# Minibinder design review: a Mitsuokella helix-turn-helix protein

A tyrosine on one of the target's helices was the most distinctive residue of the site, with a broad aromatic ring and a polar tip. The target was a helix-turn-helix domain-containing protein from Mitsuokella, and the binder was a 94-residue helical minibinder.

Target sequence: MEINVVAVRLAMANKGMTLTQLAKKAHISQQTACRYVTHGGNGSAPTFYKIGKALGVEPSSLVLVRQ

Starting design: NEEEKESLREEIDRLIKQAKDLLKVLPEERGDKKLIKGVKQIIKAFERVRDGKAKAKDAKKMVKQFAKEFKDASPLVSLLLFILEQLLKVVRSQ

Predicted starting complex, target first:
């Protein structure tokens, strides 16, 4: 499951949330939060769930879907 | 070709791991037993399809039945369904 960094950043902007605040609210490390906010790559389903919950969005909306 | 088959197998394994890891996050509530059992059975069906011991249509039928019963139950269930639908897409390309 590939991370949609743009979707994560947009959801953060809508909440006015920083990377550090996201890490705290989602109960993930700052290093993990940095992957989802900045670097991208493959993510884990539990982390997508935690981040989606913290941002108030559907976790699957943070997964990069190709058409 | 062997490289394409190995790549598809790796993607199937990755998605199966995602479903198993998400299942571990489910709260231990009495109402979740049927959901957990259903997901475990679907994972086993995908493992059999991966191993050439079952057809993709067998897993598809189980996913459809699960979706009818549990659709819109929670954001966690919606993410589980998303993973299972991705698995269906990958196994159909076998």
């Amino acid at each position: 499951m590939e991370i949609n960094v743009v979707a994560v950043r947009l959801a953060m902007a809508n909440k006015g949330m920083t990377l550090t605040q996201l890490a705290k609210k989602a109960h993930i490390s700052q290093q993990t939060a940095c992957r989802y906010v900045t670097h991208g790559g493959n993510g884990s389903a539990p982390t997508f769930y935690k981040i989606g919950k913290a941002l108030g969005v559907e976790p699957s909306s943070l997964v990069l879907v190709r058409q | 070709n062997e490289e394409e088959k190995e790549s598809l197998r790796e993607e199937i394994d990755r998605l199966i791991k995602q479903a198993k890891d998400l299942l571990k996050v489910l709260p231990e509530e009495r109402g979740d037993k049927k959901l957990i059992k259903g997901v475990k059975q679907i994972i086993k069906a995908f493992e059999r399809v991966r191993d050439g011991k079952a057809k993709a249509k067998d897993a598809k039928k189980m996913v459809k039945q699960f979706a009818k019963e549990f659709k819109d139950a929670s954001p966690l269930v919606s993410l589980l369904l998303f993973i299972l639908e991705q698995l269906l897409k990958v196994v159909r390309s076998q």

All structures, and the direction of every change in binding, came from computation and were never checked by experiment.

On binder helix 1, Q18 lay against target M1, S44 and A45 and hydrogen-bonded to the backbone of target G43 and A45. Binder L22 also met target A45, while binder D21 and V25 rested on target P46. On helix 4, binder L76 touched the tyrosine, target Y49, and binder L79 sat among target A45, Y49, P59 and S60. Binder F82 covered target S60, V63 and V65, and binder I83 met target M1.

## Helices 1 and 4 around target A45

The first candidate combined E2R, Q18D, L22M and K57A, and the calculation disfavored it relative to the starting design. It could not be placed reliably on the target, so its new contacts were unknown. Binder E2 and K57 had made no lasting contact, which pointed toward the mutations beside target A45, although neither was isolated here.

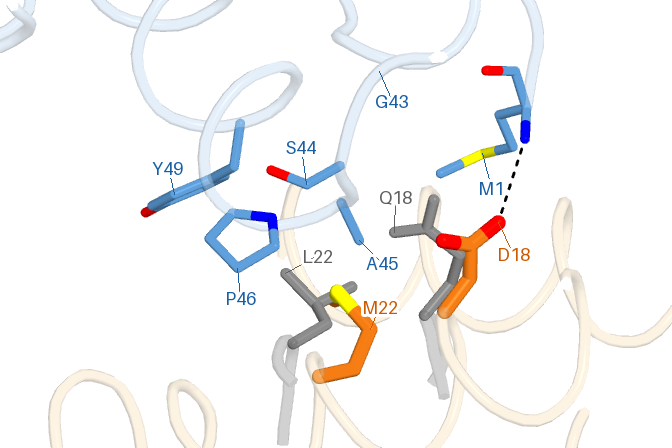
Binder Q18D and L22M near target G43, S44, A45 and Y49, with old side chains in gray, new ones in orange and target residues in blue. In every panel, a dashed line is a polar contact in that particular model; the discussion ignores those that don't recur across predictions.

Q18Y, tried alone, was strongly disfavored. The glutamine had hydrogen-bonded to the target backbone at G43 and A45, whereas the tyrosine variant gave no dependable complex. A bulky ring probably could not fit so close to the main chain or reproduce the bonds of the amide.

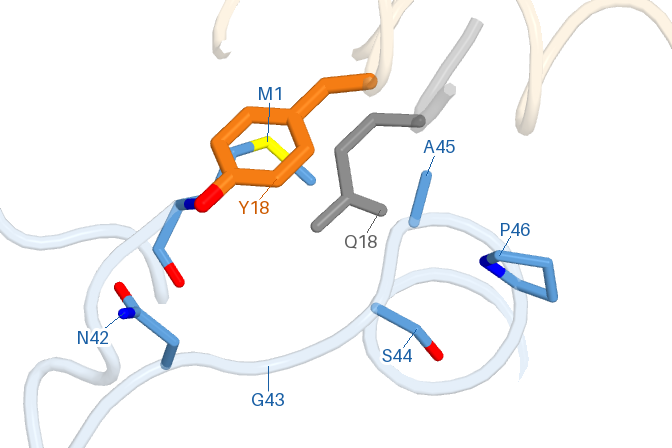
Binder Q18Y beside target M1 and the stretch from N42 to P46.

L15Y, L22E, V25T and F82Y together were also strongly disfavored, and no clear binding arrangement emerged. Binder L15 had only grazed target M1, but the other residues had covered largely nonpolar surface at target A45, P46, V63 and V65. Burying a charge or hydroxyl there without a partner would be costly, a plausible explanation that singled out no one mutation.

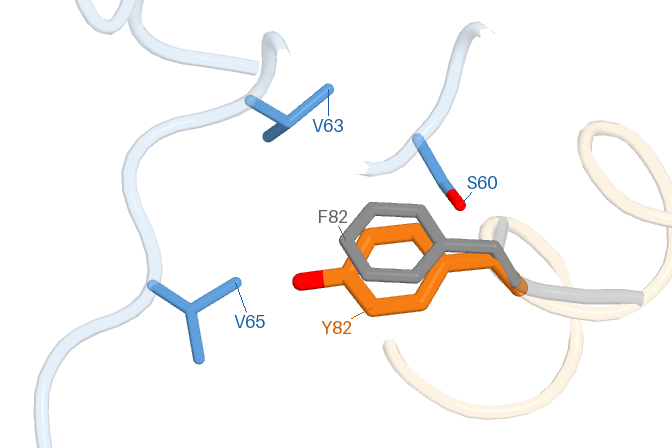
Binder F82Y, laid onto the earlier design's pose, with target S60, V63 and V65.

The calculation disfavored the next candidate, made of Q18D, L22M, L88V and Q94L. Its position on the target was uncertain. Binder L88 and Q94 had been outside the interface, so suspicion again fell on the pair facing target A45, shared with the first candidate.

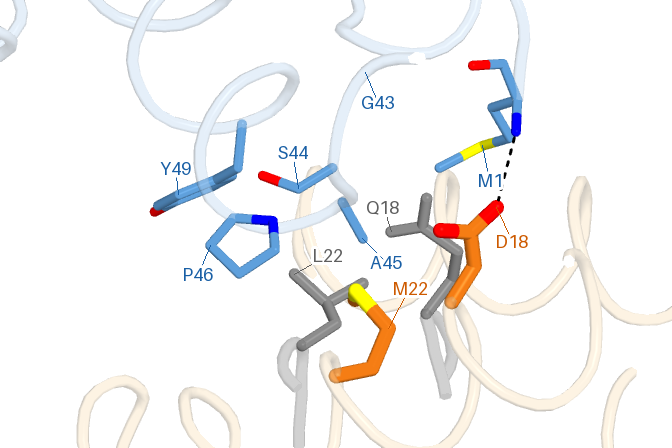
Binder Q18D and L22M with target M1, A45, P46 and Y49.

A candidate carrying L15I, L76M, L79Y and I83L was heavily disfavored. Most of these mutations exchanged one hydrophobic side chain for another near target M1 or Y49. L79Y, however, brought a ring and a hydroxyl to the spot bordered by target A45, Y49, P59 and S60. That may have been a poor fit, but there was no trustworthy model of the complex in which to check it.

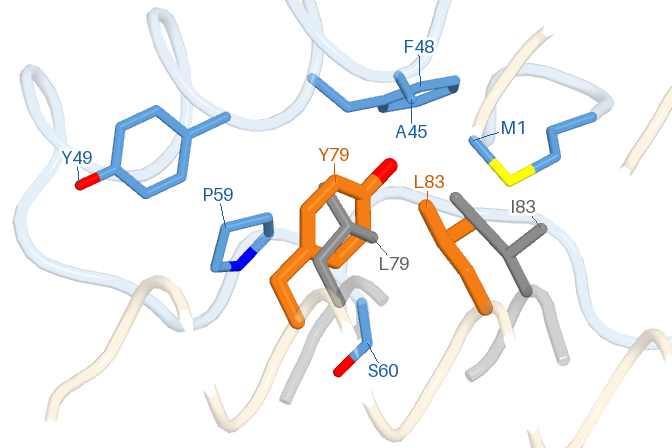
Binder L79Y and I83L among target M1, A45, F48, Y49, P59 and S60.

L22M on its own was disfavored by the calculation. Leucine had rested against target A45, and with the longer, more flexible methionine the binder found no convincing placement. The contacts did not reveal why. Still, L22M could have accounted for both earlier results involving Q18D, leaving the aspartate's own effect open.

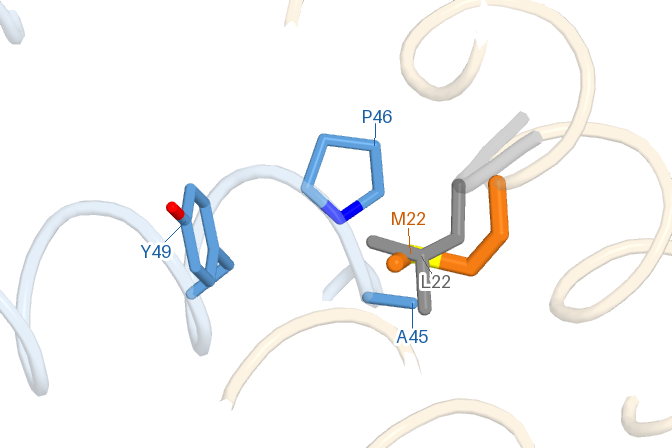
Binder L22M next to target A45, P46 and Y49.

Combining Q18Y, L22I, P75I and L76F gave a strongly disfavored candidate with no reliable bound structure. Q18Y had already caused a setback of that size alone, presumably by disrupting the fit against the target backbone. Little could therefore be learned about the other mutations, at positions facing target A45, P59 and Y49.

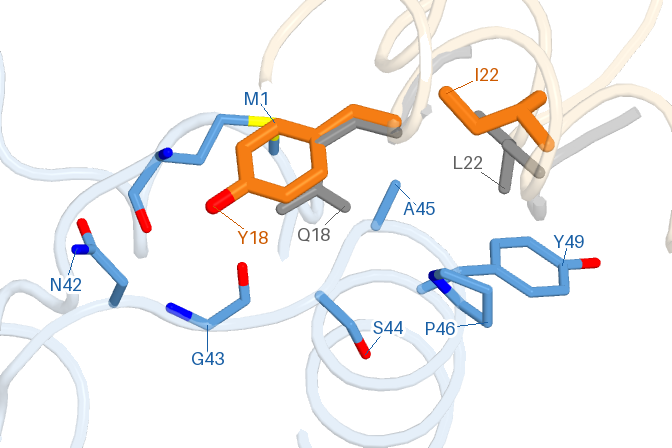
Binder Q18Y and L22I, overlaid on the earlier design's pose, near target G43, S44, A45 and Y49.

L22M, Q41R, P75A and L76A were, as a set, neither favored nor disfavored. Binder M22 reached beyond target A45 to P46 and Y49. Binder A75 settled against target P59, which the proline had only brushed, A76 kept the contact with target Y49, and binder R41 stayed clear of the interface. The accompanying mutations apparently offset the cost of L22M, perhaps because a smaller residue at 76 left room near the tyrosine. The starting design remained the best design so far.

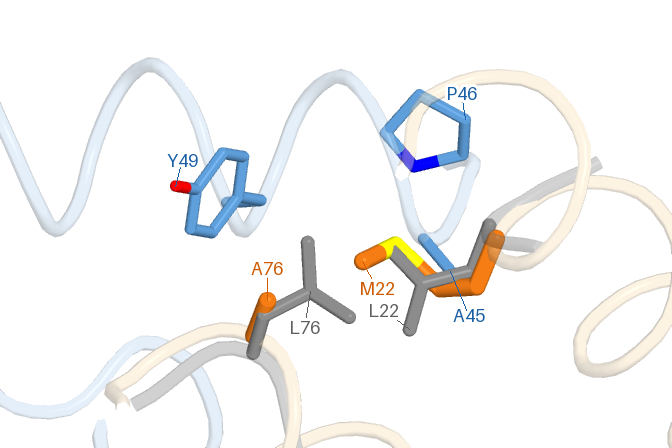
Binder L22M and L76A around target A45, P46 and Y49.

## Helix 4 beside target E58 and V65

The single mutation S78R was strongly favored by the calculation. Serine had scarcely reached target E58, whereas arginine lay against it and formed a salt bridge. The likely reason for the gain was that arginine had both the length to span the gap and a positive charge to complement the carboxylate. This candidate became the best design so far, and R78 was carried forward.

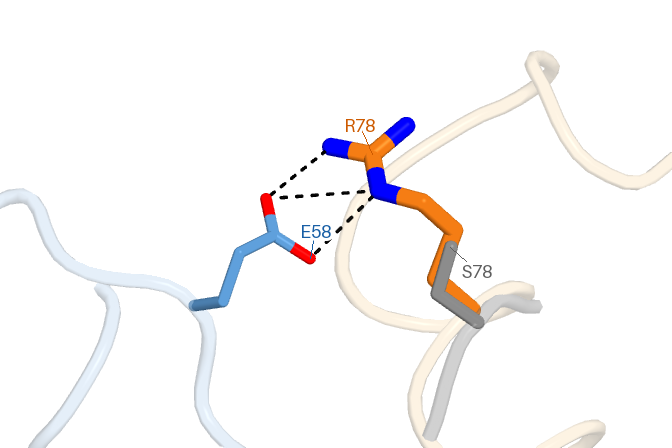
Binder S78R and target E58.

Adding K89R left the calculated outcome about the same. Lysine had made no persistent contact, and arginine only skimmed target V65, a nonpolar residue with little to offer a charged group. The mutation was not kept.

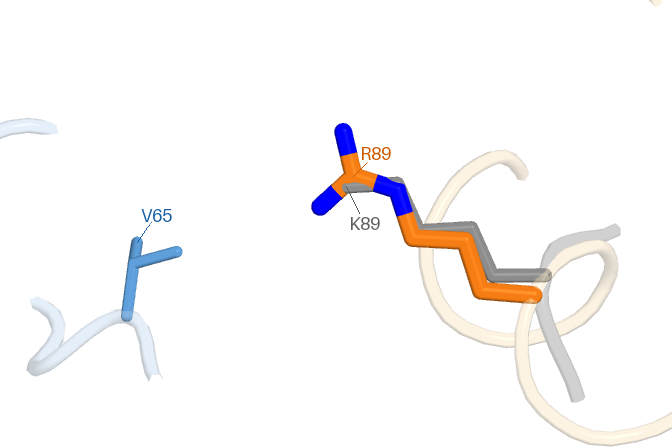
Binder K89R beside target V65.

## The surface between target M1, Y49 and P59

L15V, Q18G, L22E and L76F came next and were strongly disfavored, with no credible placement on the target. Glycine removed the side chain that had bonded to the backbone of target G43 and A45, and it tends to destabilize helices. Glutamate put a charge where leucine had covered target A45. Either could have been responsible, and the mutations near target M1 and Y49 could not be cleared.

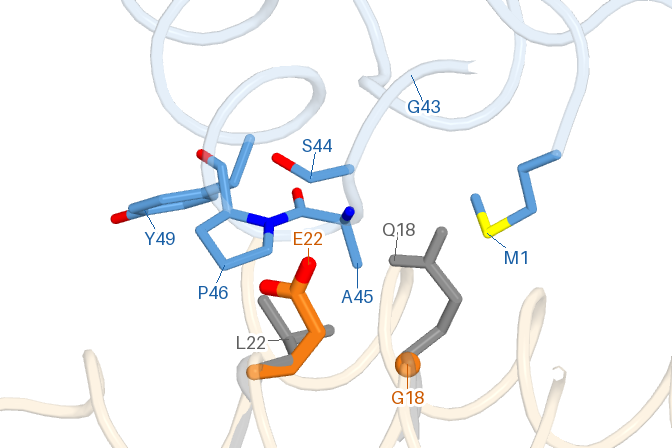
Binder Q18G and L22E, set onto the earlier design's pose, with target M1, G43, A45 and P46.

The calculation favored the combination of Q18D, P75L, L79F and L88V. Where proline had hardly met target E58 and P59, binder L75 lay against both and extended to target Y49 and K53. Binder F79 kept the leucine's contacts with target A45, P59 and S60, gave up Y49, and added M1, F48 and V63. Meanwhile, binder L22 picked up target Y49. Binder D18 retained target M1 and A45, including the backbone hydrogen bond to A45, but lost G43 and S44. Binder V88 remained away from the target.

Fuller hydrophobic coverage by L75 and F79 was the likeliest source of the gain, though no mutation was isolated. The result also showed that position 79 could hold a ring, so any trouble from the earlier L79Y may have come from its hydroxyl. All four mutations entered the best design so far.

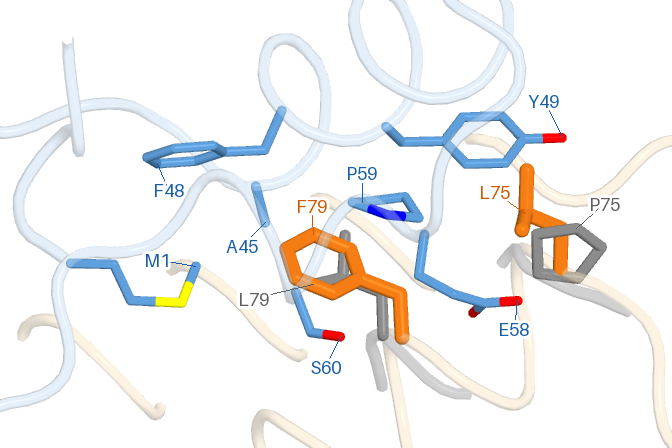
Binder L79F and P75L amid target M1, A45, F48, Y49, E58, P59 and S60.

A candidate with E6K, L75P, R78A and Q94L was disfavored. Restoring proline reduced the broad contact at position 75 to a glancing touch on target Y49, and alanine at 78 abolished the salt bridge to target E58. Binder V25 also lost target Y49, while binder positions 6 and 94 made no stable contact before or after. The result fitted the view that L75 and R78 supported the interface, and both were retained.

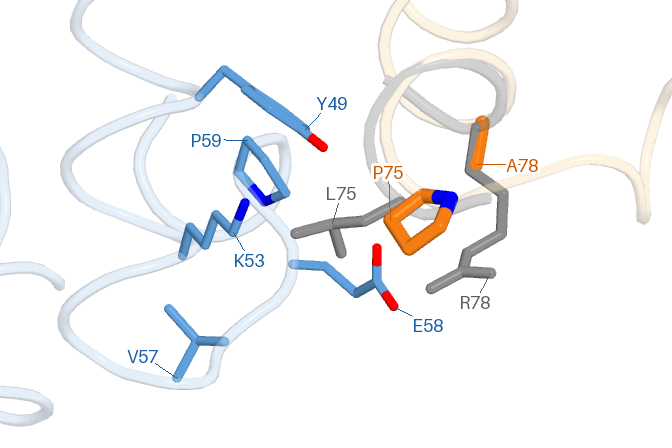
Binder L75P and R78A facing target Y49, K53, V57, E58 and P59.

## Target Y49 and the edges of the site

L76A alone made no appreciable difference to the calculation. Alanine still touched target Y49, as leucine had, although binder V25 lost its contact with that ring. A large side chain at 76 thus seemed unnecessary, but the best design so far stayed unchanged.

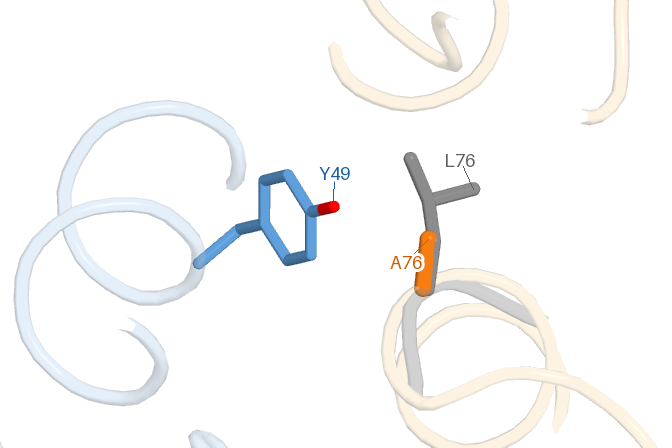
Binder L76A with target Y49.

K89R, tried in this newer background, was again neither favored nor disfavored. Unlike lysine, arginine made faint contact with target V65 and R66, but neither offered an acidic partner of the kind that binder R78 had found. It was left out.

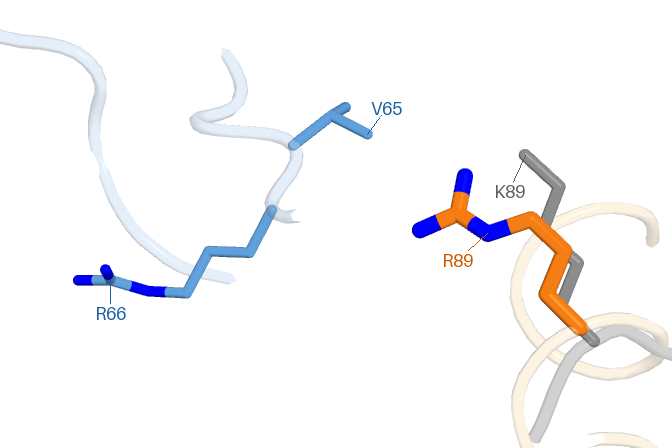
Binder K89R near target V65 and R66.

E10A, L22M, L23H and E85R together came out level with the best design so far. Binder M22 added target P46 to the leucine's contacts with A45 and Y49, but binder V25 lost target Y49 and binder F79 lost target V63. These shifts may have cancelled out. The other mutated positions did not engage the target, and the candidate was set aside.

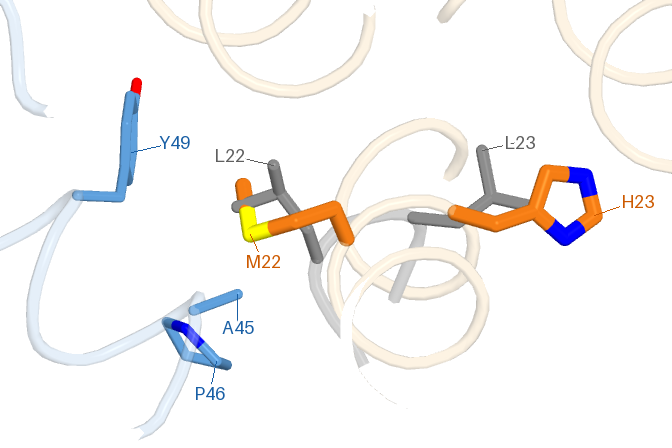
Binder L22M and L23H alongside target A45, P46 and Y49.

The set L22M, P27K, I36L and L76A was favored by the calculation and carried forward. Binder M22 touched target A45 and Y49, and binder A76 touched target Y49, just as the leucines had. Binder K27 and L36 had no lasting target contact. The new contact came from an unmutated residue, binder E29, which now lay against target Y49.

Proline interrupts helical hydrogen bonding, so replacing P27 may have let this end of helix 1 bring E29 toward the tyrosine. M22 and A76 may also have suited each other, as their earlier pairing suggested. Both explanations remained inferences, because the mutations arrived together.

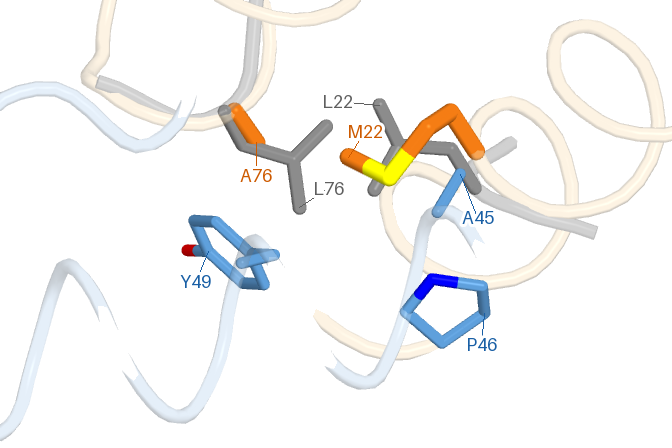
Binder L22M and L76A beside target A45, P46 and Y49.

With L75F, A76E, R78Y and F82K, the design was strongly disfavored, and its bound arrangement could not be established. R78Y removed the charge that had paired with target E58. A76E put a carboxylate at a position facing target Y49, and F82K replaced the ring over target V63 and V65 with a charged chain. L75F added bulk near target P59. Several mismatches probably accumulated, and none of these mutations was kept.

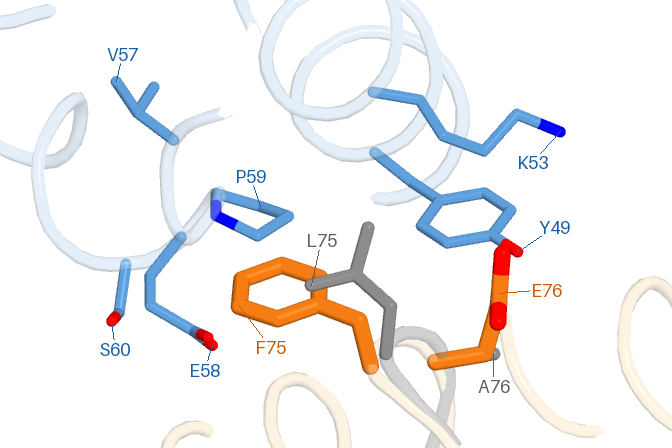
Binder L75F and A76E, superimposed on the earlier design's pose, with target Y49, K53, E58 and P59.

## The whole interface

The best design overall carried Q18D, L22M, P27K, I36L, P75L, L76A, S78R, L79F and L88V. The calculation strongly favored it over the starting design, and its interface was predicted with confidence.

Final design: NEEEKESLREEIDRLIKDAKDMLKVLKEERGDKKLLKGVKQIIKAFERVRDGKAKAKDAKKMVKQFAKEFKDASLAVRFLLFILEQLVKVVRSQ

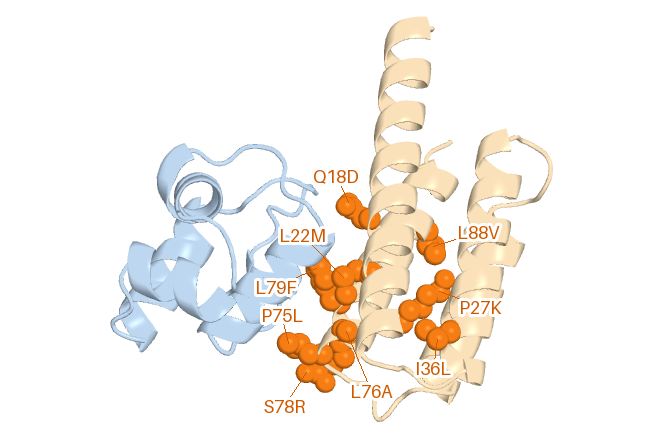
The whole final complex, with the target in pale blue, the binder in pale orange and side chains that differ from the start as orange spheres.

The predictions favored a binder that covered the target's nonpolar surface and paired a positive charge with target E58. Arginine at binder position 78 had the clearest support, being the only gain traced to a single mutation. Around it, the favored helix 4 placed L75 across target Y49, K53, E58 and P59, and F79 among target M1, A45, F48, P59, S60 and V63. Binder F82 and I83 extended this hydrophobic face to target V65 and M1, though neither was varied alone.

On helix 1, the favored designs had glutamine or aspartate at position 18, able to hydrogen-bond to the target backbone at A45, while binder D21 and V25 covered target P46. In the final model, target Y49 was surrounded by binder M22, V25, L75 and A76, and hydrogen-bonded to binder E29. Alanine sufficed at 76. Position 22 suited a nonpolar side chain, but methionine depended on its background and was disfavored alone in the starting design.

The predictions argued most directly against tyrosine at binder position 18. On the weaker evidence of combined mutations, they also argued against glycine at 18, glutamate at 22 or 76, tyrosine at 79, polar or charged groups at 82, and giving up L75 and R78.